Tuning a nanobody against GrpE

The starting design is a 126-residue nanobody modelled against protein GrpE from a Candidatus Woesebacteria bacterium. Its CDRs sit across helical segments of the target and the short loop between them, while part of its framework meets another loop. All structures here are computed, and each mutation's effect is inferred from those predictions rather than measured.

Target sequence: MQGVKNKVKNKEVEELKNQLARALADYANLEKRVAKEKEEALQDLTRKLIIKFLPIYDMLLSAQRHLDDTGMAITINSFEQILSDEGIEIIRPKPGDEFDETICEAVEVQETDDKDKVGKIIEVILPGFKFKNGSVIRHCKVKVFKSKD

Starting nanobody: QVQLVESGGGLVQPGGSLRLSCAASGSFSYTRLVGWYRQAPGKQRELVAHILGYRKKKYADSVKGRFTISRDNAKNTVYLQMNSLKPEDTAVYYCNEEFPSGPGELLGLPEGNDSWGQGTQVTVSS

Computed backbone of the complex, before any changes:
Amino acid sequence: MQGVKNKVKNKEVEELKNQLARALADYANLEKRVAKEKEEALQDLTRKLIIKFLPIYDMLLSAQRHLDDTGMAITINSFEQILSDEGIEIIRPKPGDEFDETICEAVEVQETDDKDKVGKIIEVILPGFKFKNGSVIRHCKVKVFKSKD
Amino acid sequence: QVQLVESGGGLVQPGGSLRLSCAASGSFSYTRLVGWYRQAPGKQRELVAHILGYRKKKYADSVKGRFTISRDNAKNTVYLQMNSLKPEDTAVYYCNEEFPSGPGELLGLPEGNDSWGQGTQVTVSS
Repeated sequence: MQGVKNKVKNKEVEELKNQLARALADYANLEKRVAKEKEEALQDLTRKLIIKFLPIYDMLLSAQRHLDDTGMAITINSFEQILSDEGIEIIRPKPGDEFDETICEAVEVQETDDKDKVGKIIEVILPGFKFKNGSVIRHCKVKVFKSKD
Repeated sequence: QVQLVESGGGLVQPGGSLRLSCAASGSFSYTRLVGWYRQAPGKQRELVAHILGYRKKKYADSVKGRFTISRDNAKNTVYLQMNSLKPEDTAVYYCNEEFPSGPGELLGLPEGNDSWGQGTQVTVSS
């Protein structure tokens, strides 16, 4: 009688321990999922906001290209520093870099007979932006060499 | 990290000319100063010339009229054309990129955590 009651009580305790372990695991999994979803939502909001400001940045760059002004340069650098502080990197390949369609968009082409130049970047038309994790906000717009043949 | 590589140094006679090249691993920005600096043995590194964008140039007094800084975006390169070279121009020449800061064109040295390349030796023998 006493041995049977103790065995039943120990089985109930073991079932409660298993239920607790399952609940703790479910809670830990929920915490991970919520943290991931929050981070993704914040990144998506940041992307949308940055895209709305980029036309202003583009106009500042266009103005600086003609002005060579120290004050404008400081202003643009401050804008870029804010983006950097938020984990946003500038996509600005140099002339001669290989065209990479995952981060760049070819908006102008120049034909060439030189097969070694085909697929190389000639110049950046508008810089691009991406998060440090590689997620692209805006592709860099570039001019590239294309085969004449 | 933009890496800068200097080239074009050598041995020349007084009155001779050299053209130094500064090639970058990344695209030069119109918002940054690109400058040539030099350091003679036993002396502090000094600014020789800098350029902001395409046209805003500044020179140290000791080189005005003899040196010309220029930028070629197609080659992603900044040049220093050195004419009428003198023995006192003998130094290791370095290229660096920095932020413009404050009023007036800065002729000061970059300080702190700057990353300098190996430089290119210019020797003007008498």

Numbering runs sequentially along each chain. In CDR1, Tyr30 lies against target Arg65, and Thr31 against target Ala73 and Ile76. CDR2 gathers around target Asp68 and Thr70, and Phe99 of CDR3 rests on target Asn77. Binder Ser25, Ser27 and Asn76 meet the target loop running from Arg92 to Pro95. Each candidate is compared with its parent, the best design so far.

The Thr31Trp candidate shows reduced predicted binding. Besides packing against the helix, the parent's threonine hydrogen bonds to target Asn77 through both side chain and backbone. With tryptophan, the nanobody cannot be placed reliably. The indole is probably too bulky for this spot, and it lacks threonine's hydroxyl.

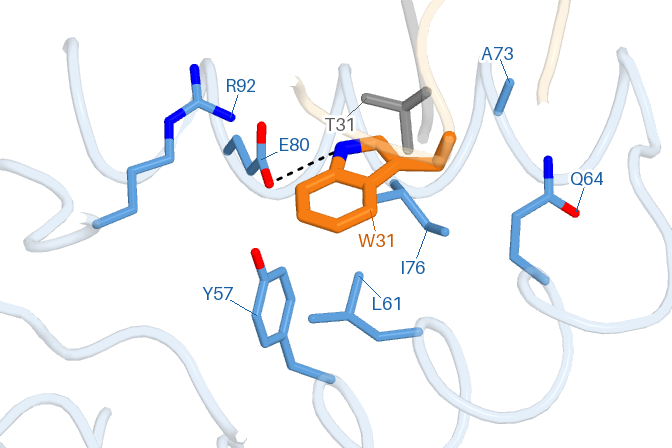
Binder Thr31Trp, with the old side chain gray, the new one orange, and target residues including Ala73, Ile76 and Glu80 blue. These views use one predicted model apiece and draw its polar contacts as dashes; a bond that most other predictions lack is treated as absent in the text.

With Thr31Trp/Ser101Arg, modelled binding appears diminished. Ser101 in CDR3 only grazes target Ile74 in the parent, and the candidate has no dependable pose to show what arginine does. The tryptophan alone could account for the loss.

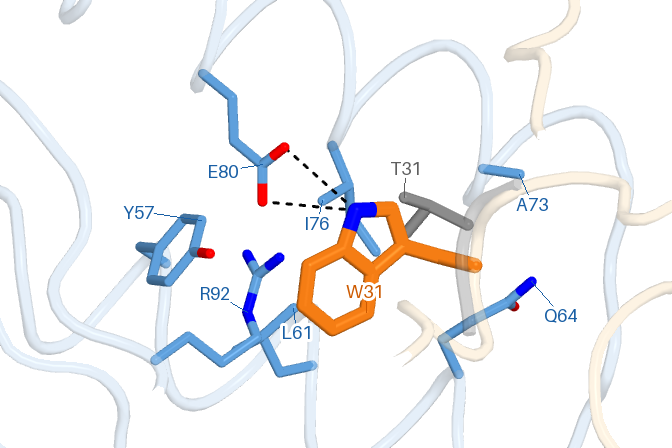
Binder Thr31Trp among target residues including Leu61, Ala73 and Ile76.

The predicted consequence of Thr31Trp/Phe99Gln is weakened binding. Both original residues contact target Asn77, and replacing them leaves the binding mode unresolved. The glutamine's effect cannot be separated from the tryptophan's here.

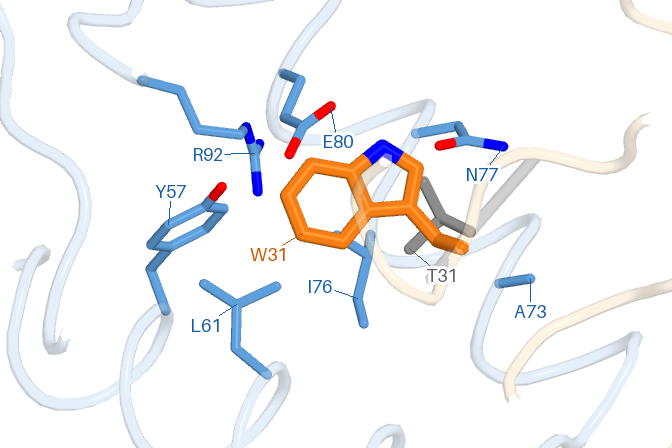
Binder Thr31Trp laid onto the parent's pose, near target Ala73, Ile76 and Asn77.

In this model, Phe99Gln alone leaves the nanobody about as good at binding as before. Glutamine rests on target Asn77 as phenylalanine does, suggesting that this contact needs no aromatic ring. Binder Ser25 loses its backbone hydrogen bond to target Lys94, and binder Leu52 its contact with target Ala73, without evident cost. The starting design remains the parent.

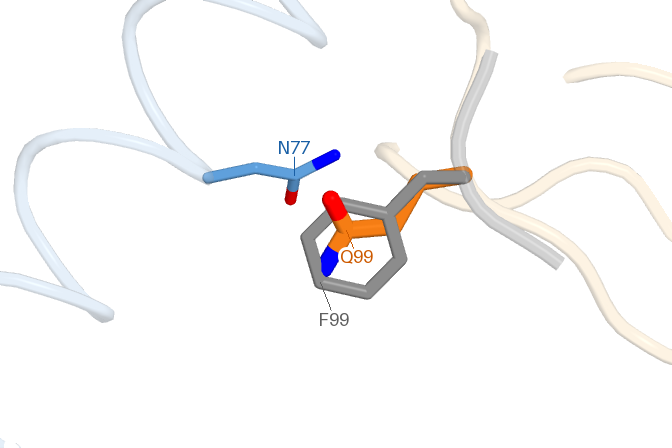
Binder Phe99Gln beside target Asn77.

The Tyr30Ile candidate shows greatly improved predicted binding. Isoleucine keeps the backbone hydrogen bond to target Gln64 and the contact with target Arg65, and now also packs against target Leu61 and Gln64. A compact, branched hydrophobe plausibly fits the leucine and the aliphatic parts of its neighbours better than a long phenol does. In CDR3, Leu109 also gains contact with target Asn77. This becomes the parent.

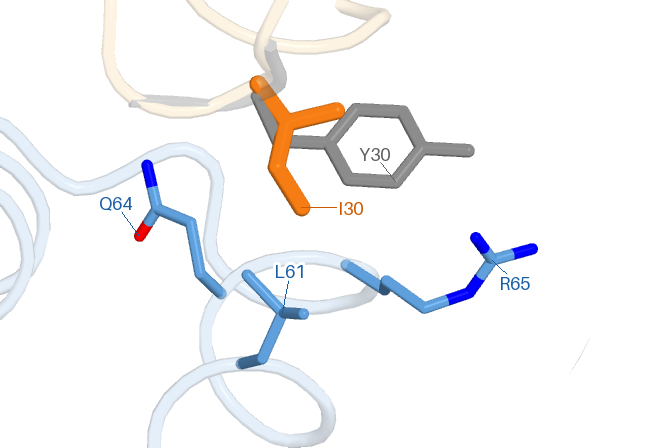
Binder Tyr30Ile with target Leu61, Gln64 and Arg65.

With Leu52Ile, computed binding appears sharply diminished. This CDR2 leucine spans target Thr70 and Ala73, whereas isoleucine reaches only Thr70. Binder Lys56 also loses its hydrogen bond to that threonine, although binder Pro100 gains a contact there. Moving the branch closer to the backbone seems to disturb how CDR2 sits, even with side-chain size unchanged.

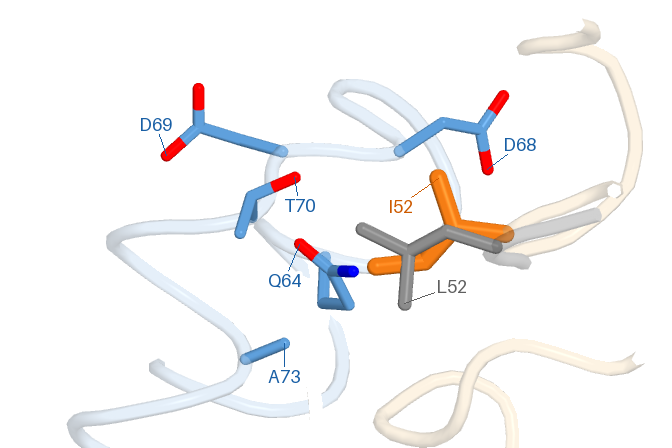
Binder Leu52Ile near target Asp68, Thr70 and Ala73.

The expected consequence of Pro110Tyr is weaker binding. The CDR3 proline only brushes target Gln81, and tyrosine finds no lasting contact. Neighbouring Leu109 comes off target Asn77, so the proline's rigidity may help by shaping the loop.

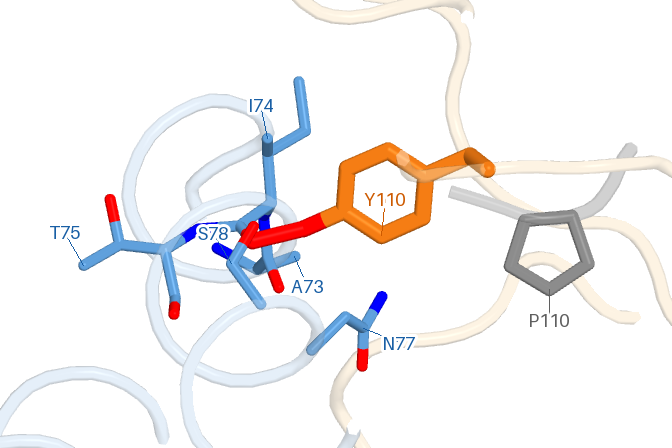
Binder Pro110Tyr, with the parent laid onto the candidate's pose, near target Ile74, Asn77 and Ser78.

In this model, Ser27Leu/Pro100Asn leaves the nanobody worse at binding. Leucine lies against target Arg92 and Lys94 just as serine does. Pro100 sits against target Ile74, while asparagine only skims target Ile74 and Asn77, and binder Leu109 again loses its contact. Giving up a nonpolar contact in CDR3 is a plausible cause, but neither mutation is tested alone.

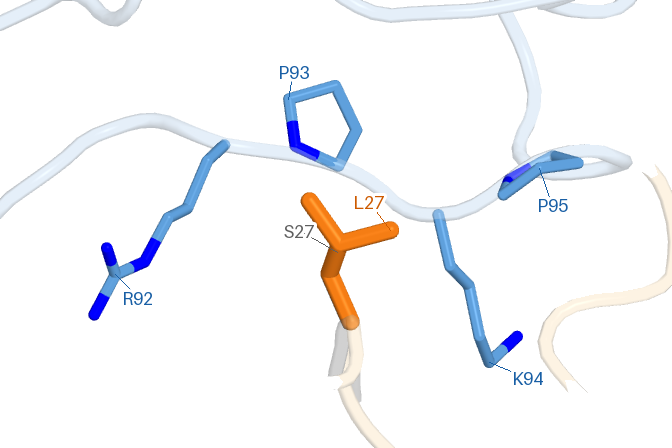
Binder Ser27Leu beside target Arg92, Pro93, Lys94 and Pro95.

The Arg32Gln/Leu52Ala candidate shows much reduced predicted binding. In the parent, Arg32 of CDR1 has only marginal contact with target Asn77, while Leu52 covers target Thr70 and Ala73. The candidate has no trustworthy pose. Alanine is probably too short to replace leucine, though losing the arginine's charge may matter too.

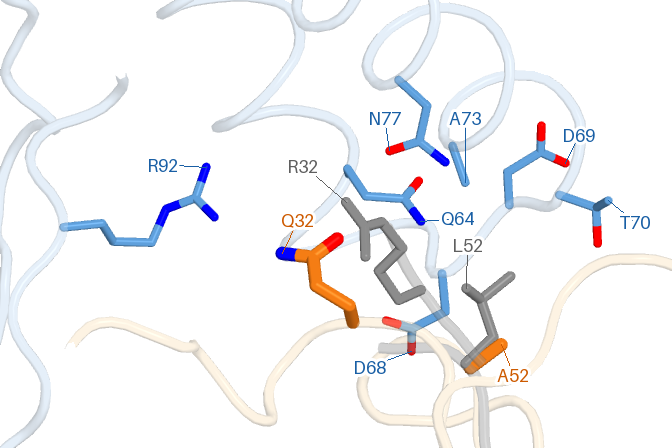
Binder Arg32Gln/Leu52Ala laid onto the parent's pose, near target Thr70, Ala73 and Asn77.

In the presence of Arg55Tyr/Pro100Leu, modelled binding falls steeply. Arg55 of CDR2 forms a salt bridge with target Asp68 and hydrogen bonds to the backbone of target Arg65 and His66, a network that neutral tyrosine cannot reproduce. That is a likely cause, but the proline resting on target Ile74 changes too, and no reliable pose emerges.

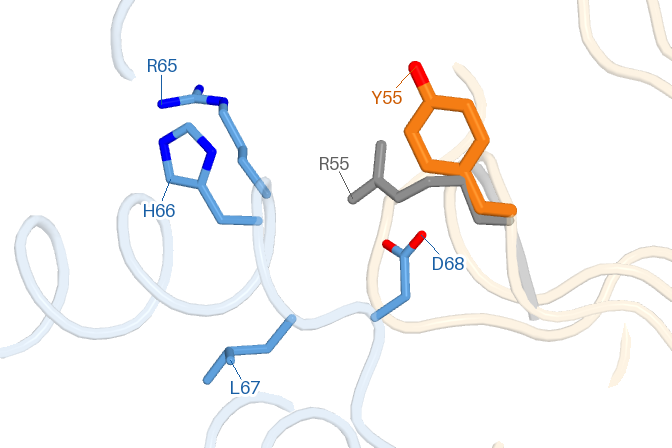
Binder Arg55Tyr with target Arg65, His66, Leu67 and Asp68.

The predicted consequence of Gly53Ala is severely weakened binding. This glycine hardly contacts target Asp68, yet adding a methyl group leaves the docking uncertain. The contacts do not explain it. CDR2 may need a backbone conformation that favors glycine, or simply lack room.

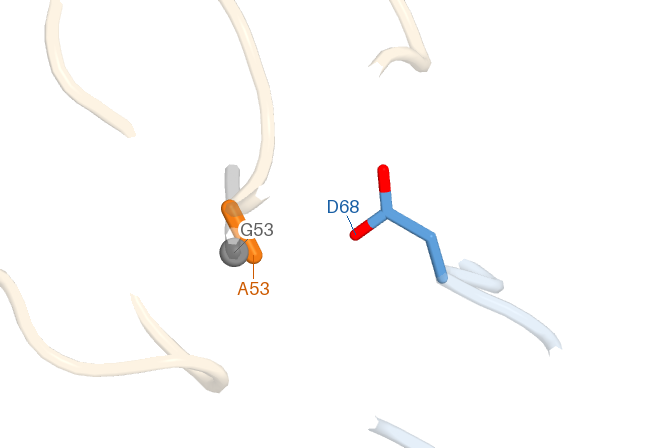
Binder Gly53Ala beside target Asp68.

In this model, Gly108Ser leaves binding essentially unchanged. The CDR3 glycine scarcely reaches target Gln81, and serine makes no consistent contact, as might be expected at the interface's edge. The mutation is not carried forward.

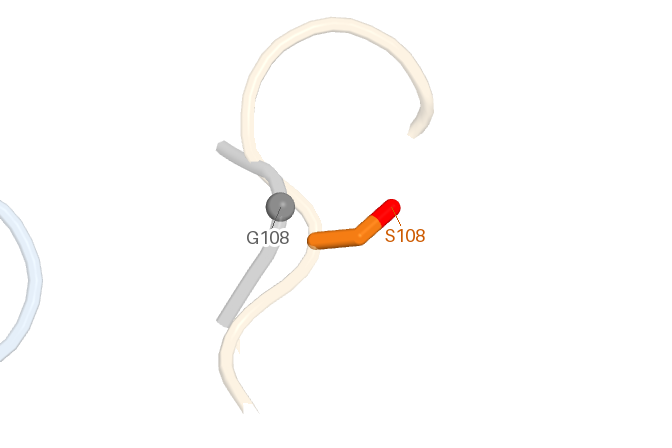
Binder Gly108Ser, with no target residue close enough to be drawn.

The Val34Ile/Ser101Arg candidate shows improved predicted binding. Neither valine nor isoleucine at CDR1 position 34 holds a target contact. Serine at 101 grazes target Ile74, and arginine lightly touches target Thr70 as well. Such faint contacts do not explain the gain. Better internal packing or attraction to the target's nearby acidic loop could contribute, but neither mutation is isolated. Both join Tyr30Ile in the new parent.

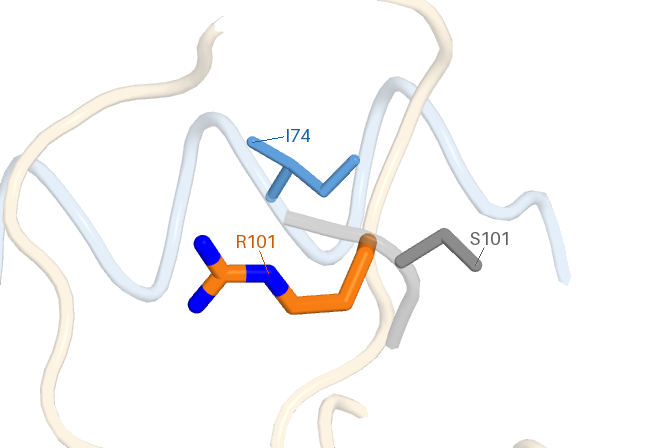
Binder Ser101Arg beside target Ile74.

With Gly102Thr/Pro103Leu, computed binding appears greatly diminished. Gly102 skims target Ile74, and threonine skims target Thr70 too. Leucine packs against target Ile74, where proline has no stable contact. The added contacts cannot explain the loss, but replacing a glycine and a proline together may upset the shape of CDR3.

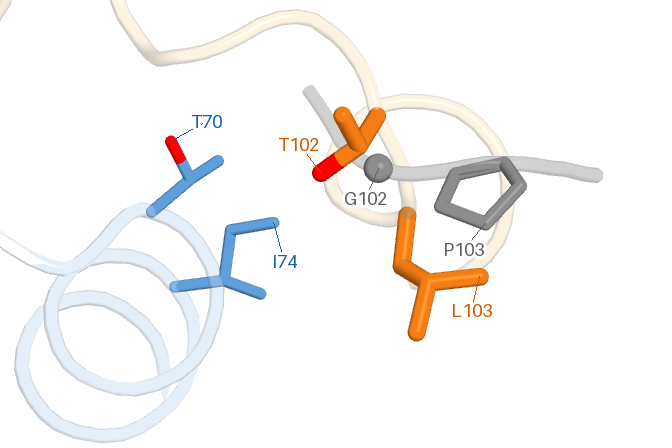
Binder Gly102Thr/Pro103Leu with target Thr70 and Ile74.

The expected consequence of Thr31Trp/Gly102Thr is far weaker binding. The candidate replaces both the threonine bonded to target Asn77 and the glycine near target Ile74, and it has no well-defined pose. This fits the other Thr31Trp results, though Gly102Thr may add its own penalty.

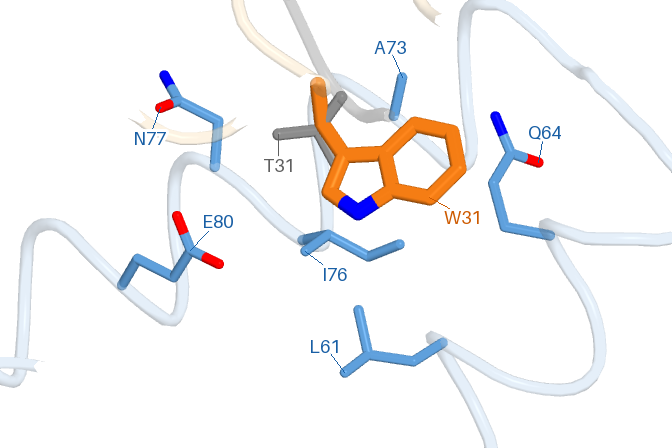
Binder Thr31Trp near target Ala73, Ile76, Asn77 and Glu80.

The best design overall is Tyr30Ile/Val34Ile/Ser101Arg, predicted to bind far better than the start, with moderate confidence in its interface. In that complex, binder Arg32 hydrogen bonds to target Asn77 and forms a salt bridge with target Glu80, though it lies near the like charge of target Arg92. Binder Leu107 and Leu109 rest on target Ser78 and Asn77, respectively.

Final sequence: QVQLVESGGGLVQPGGSLRLSCAASGSFSITRLIGWYRQAPGKQRELVAHILGYRKKKYADSVKGRFTISRDNAKNTVYLQMNSLKPEDTAVYYCNEEFPRGPGELLGLPEGNDSWGQGTQVTVSS

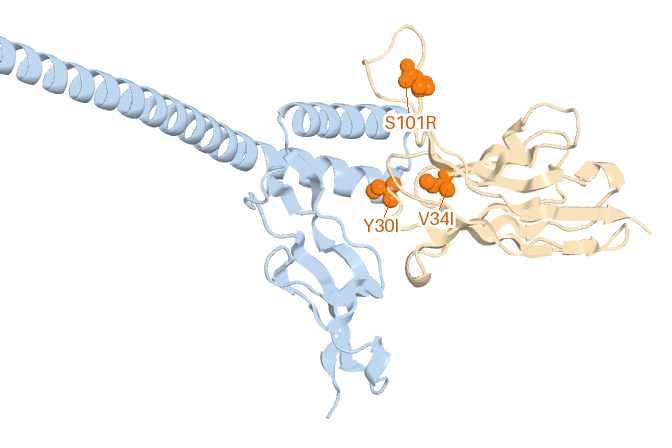
The whole final complex, with the target pale blue, the binder pale orange, and side chains that differ from the start as orange spheres.

For this GrpE surface, the predictions favor an interface carried by CDR1 and CDR2. That means a compact hydrophobe at binder position 30 against target Leu61, a small hydrogen-bonding residue at 31 facing target Asn77, and leucine at 52 over target Thr70 and Ala73. They also favor glycine at 53 and, on less direct evidence, arginine at 55 against target Asp68. Binder Ile34 and Arg101 are supported only as a pair, while positions 99 and 108 tolerate the polar replacements tried. The predictions argue against tryptophan at 31, even conservative changes at 52 and 53, and replacing the CDR3 prolines, although only Pro110 is tested alone.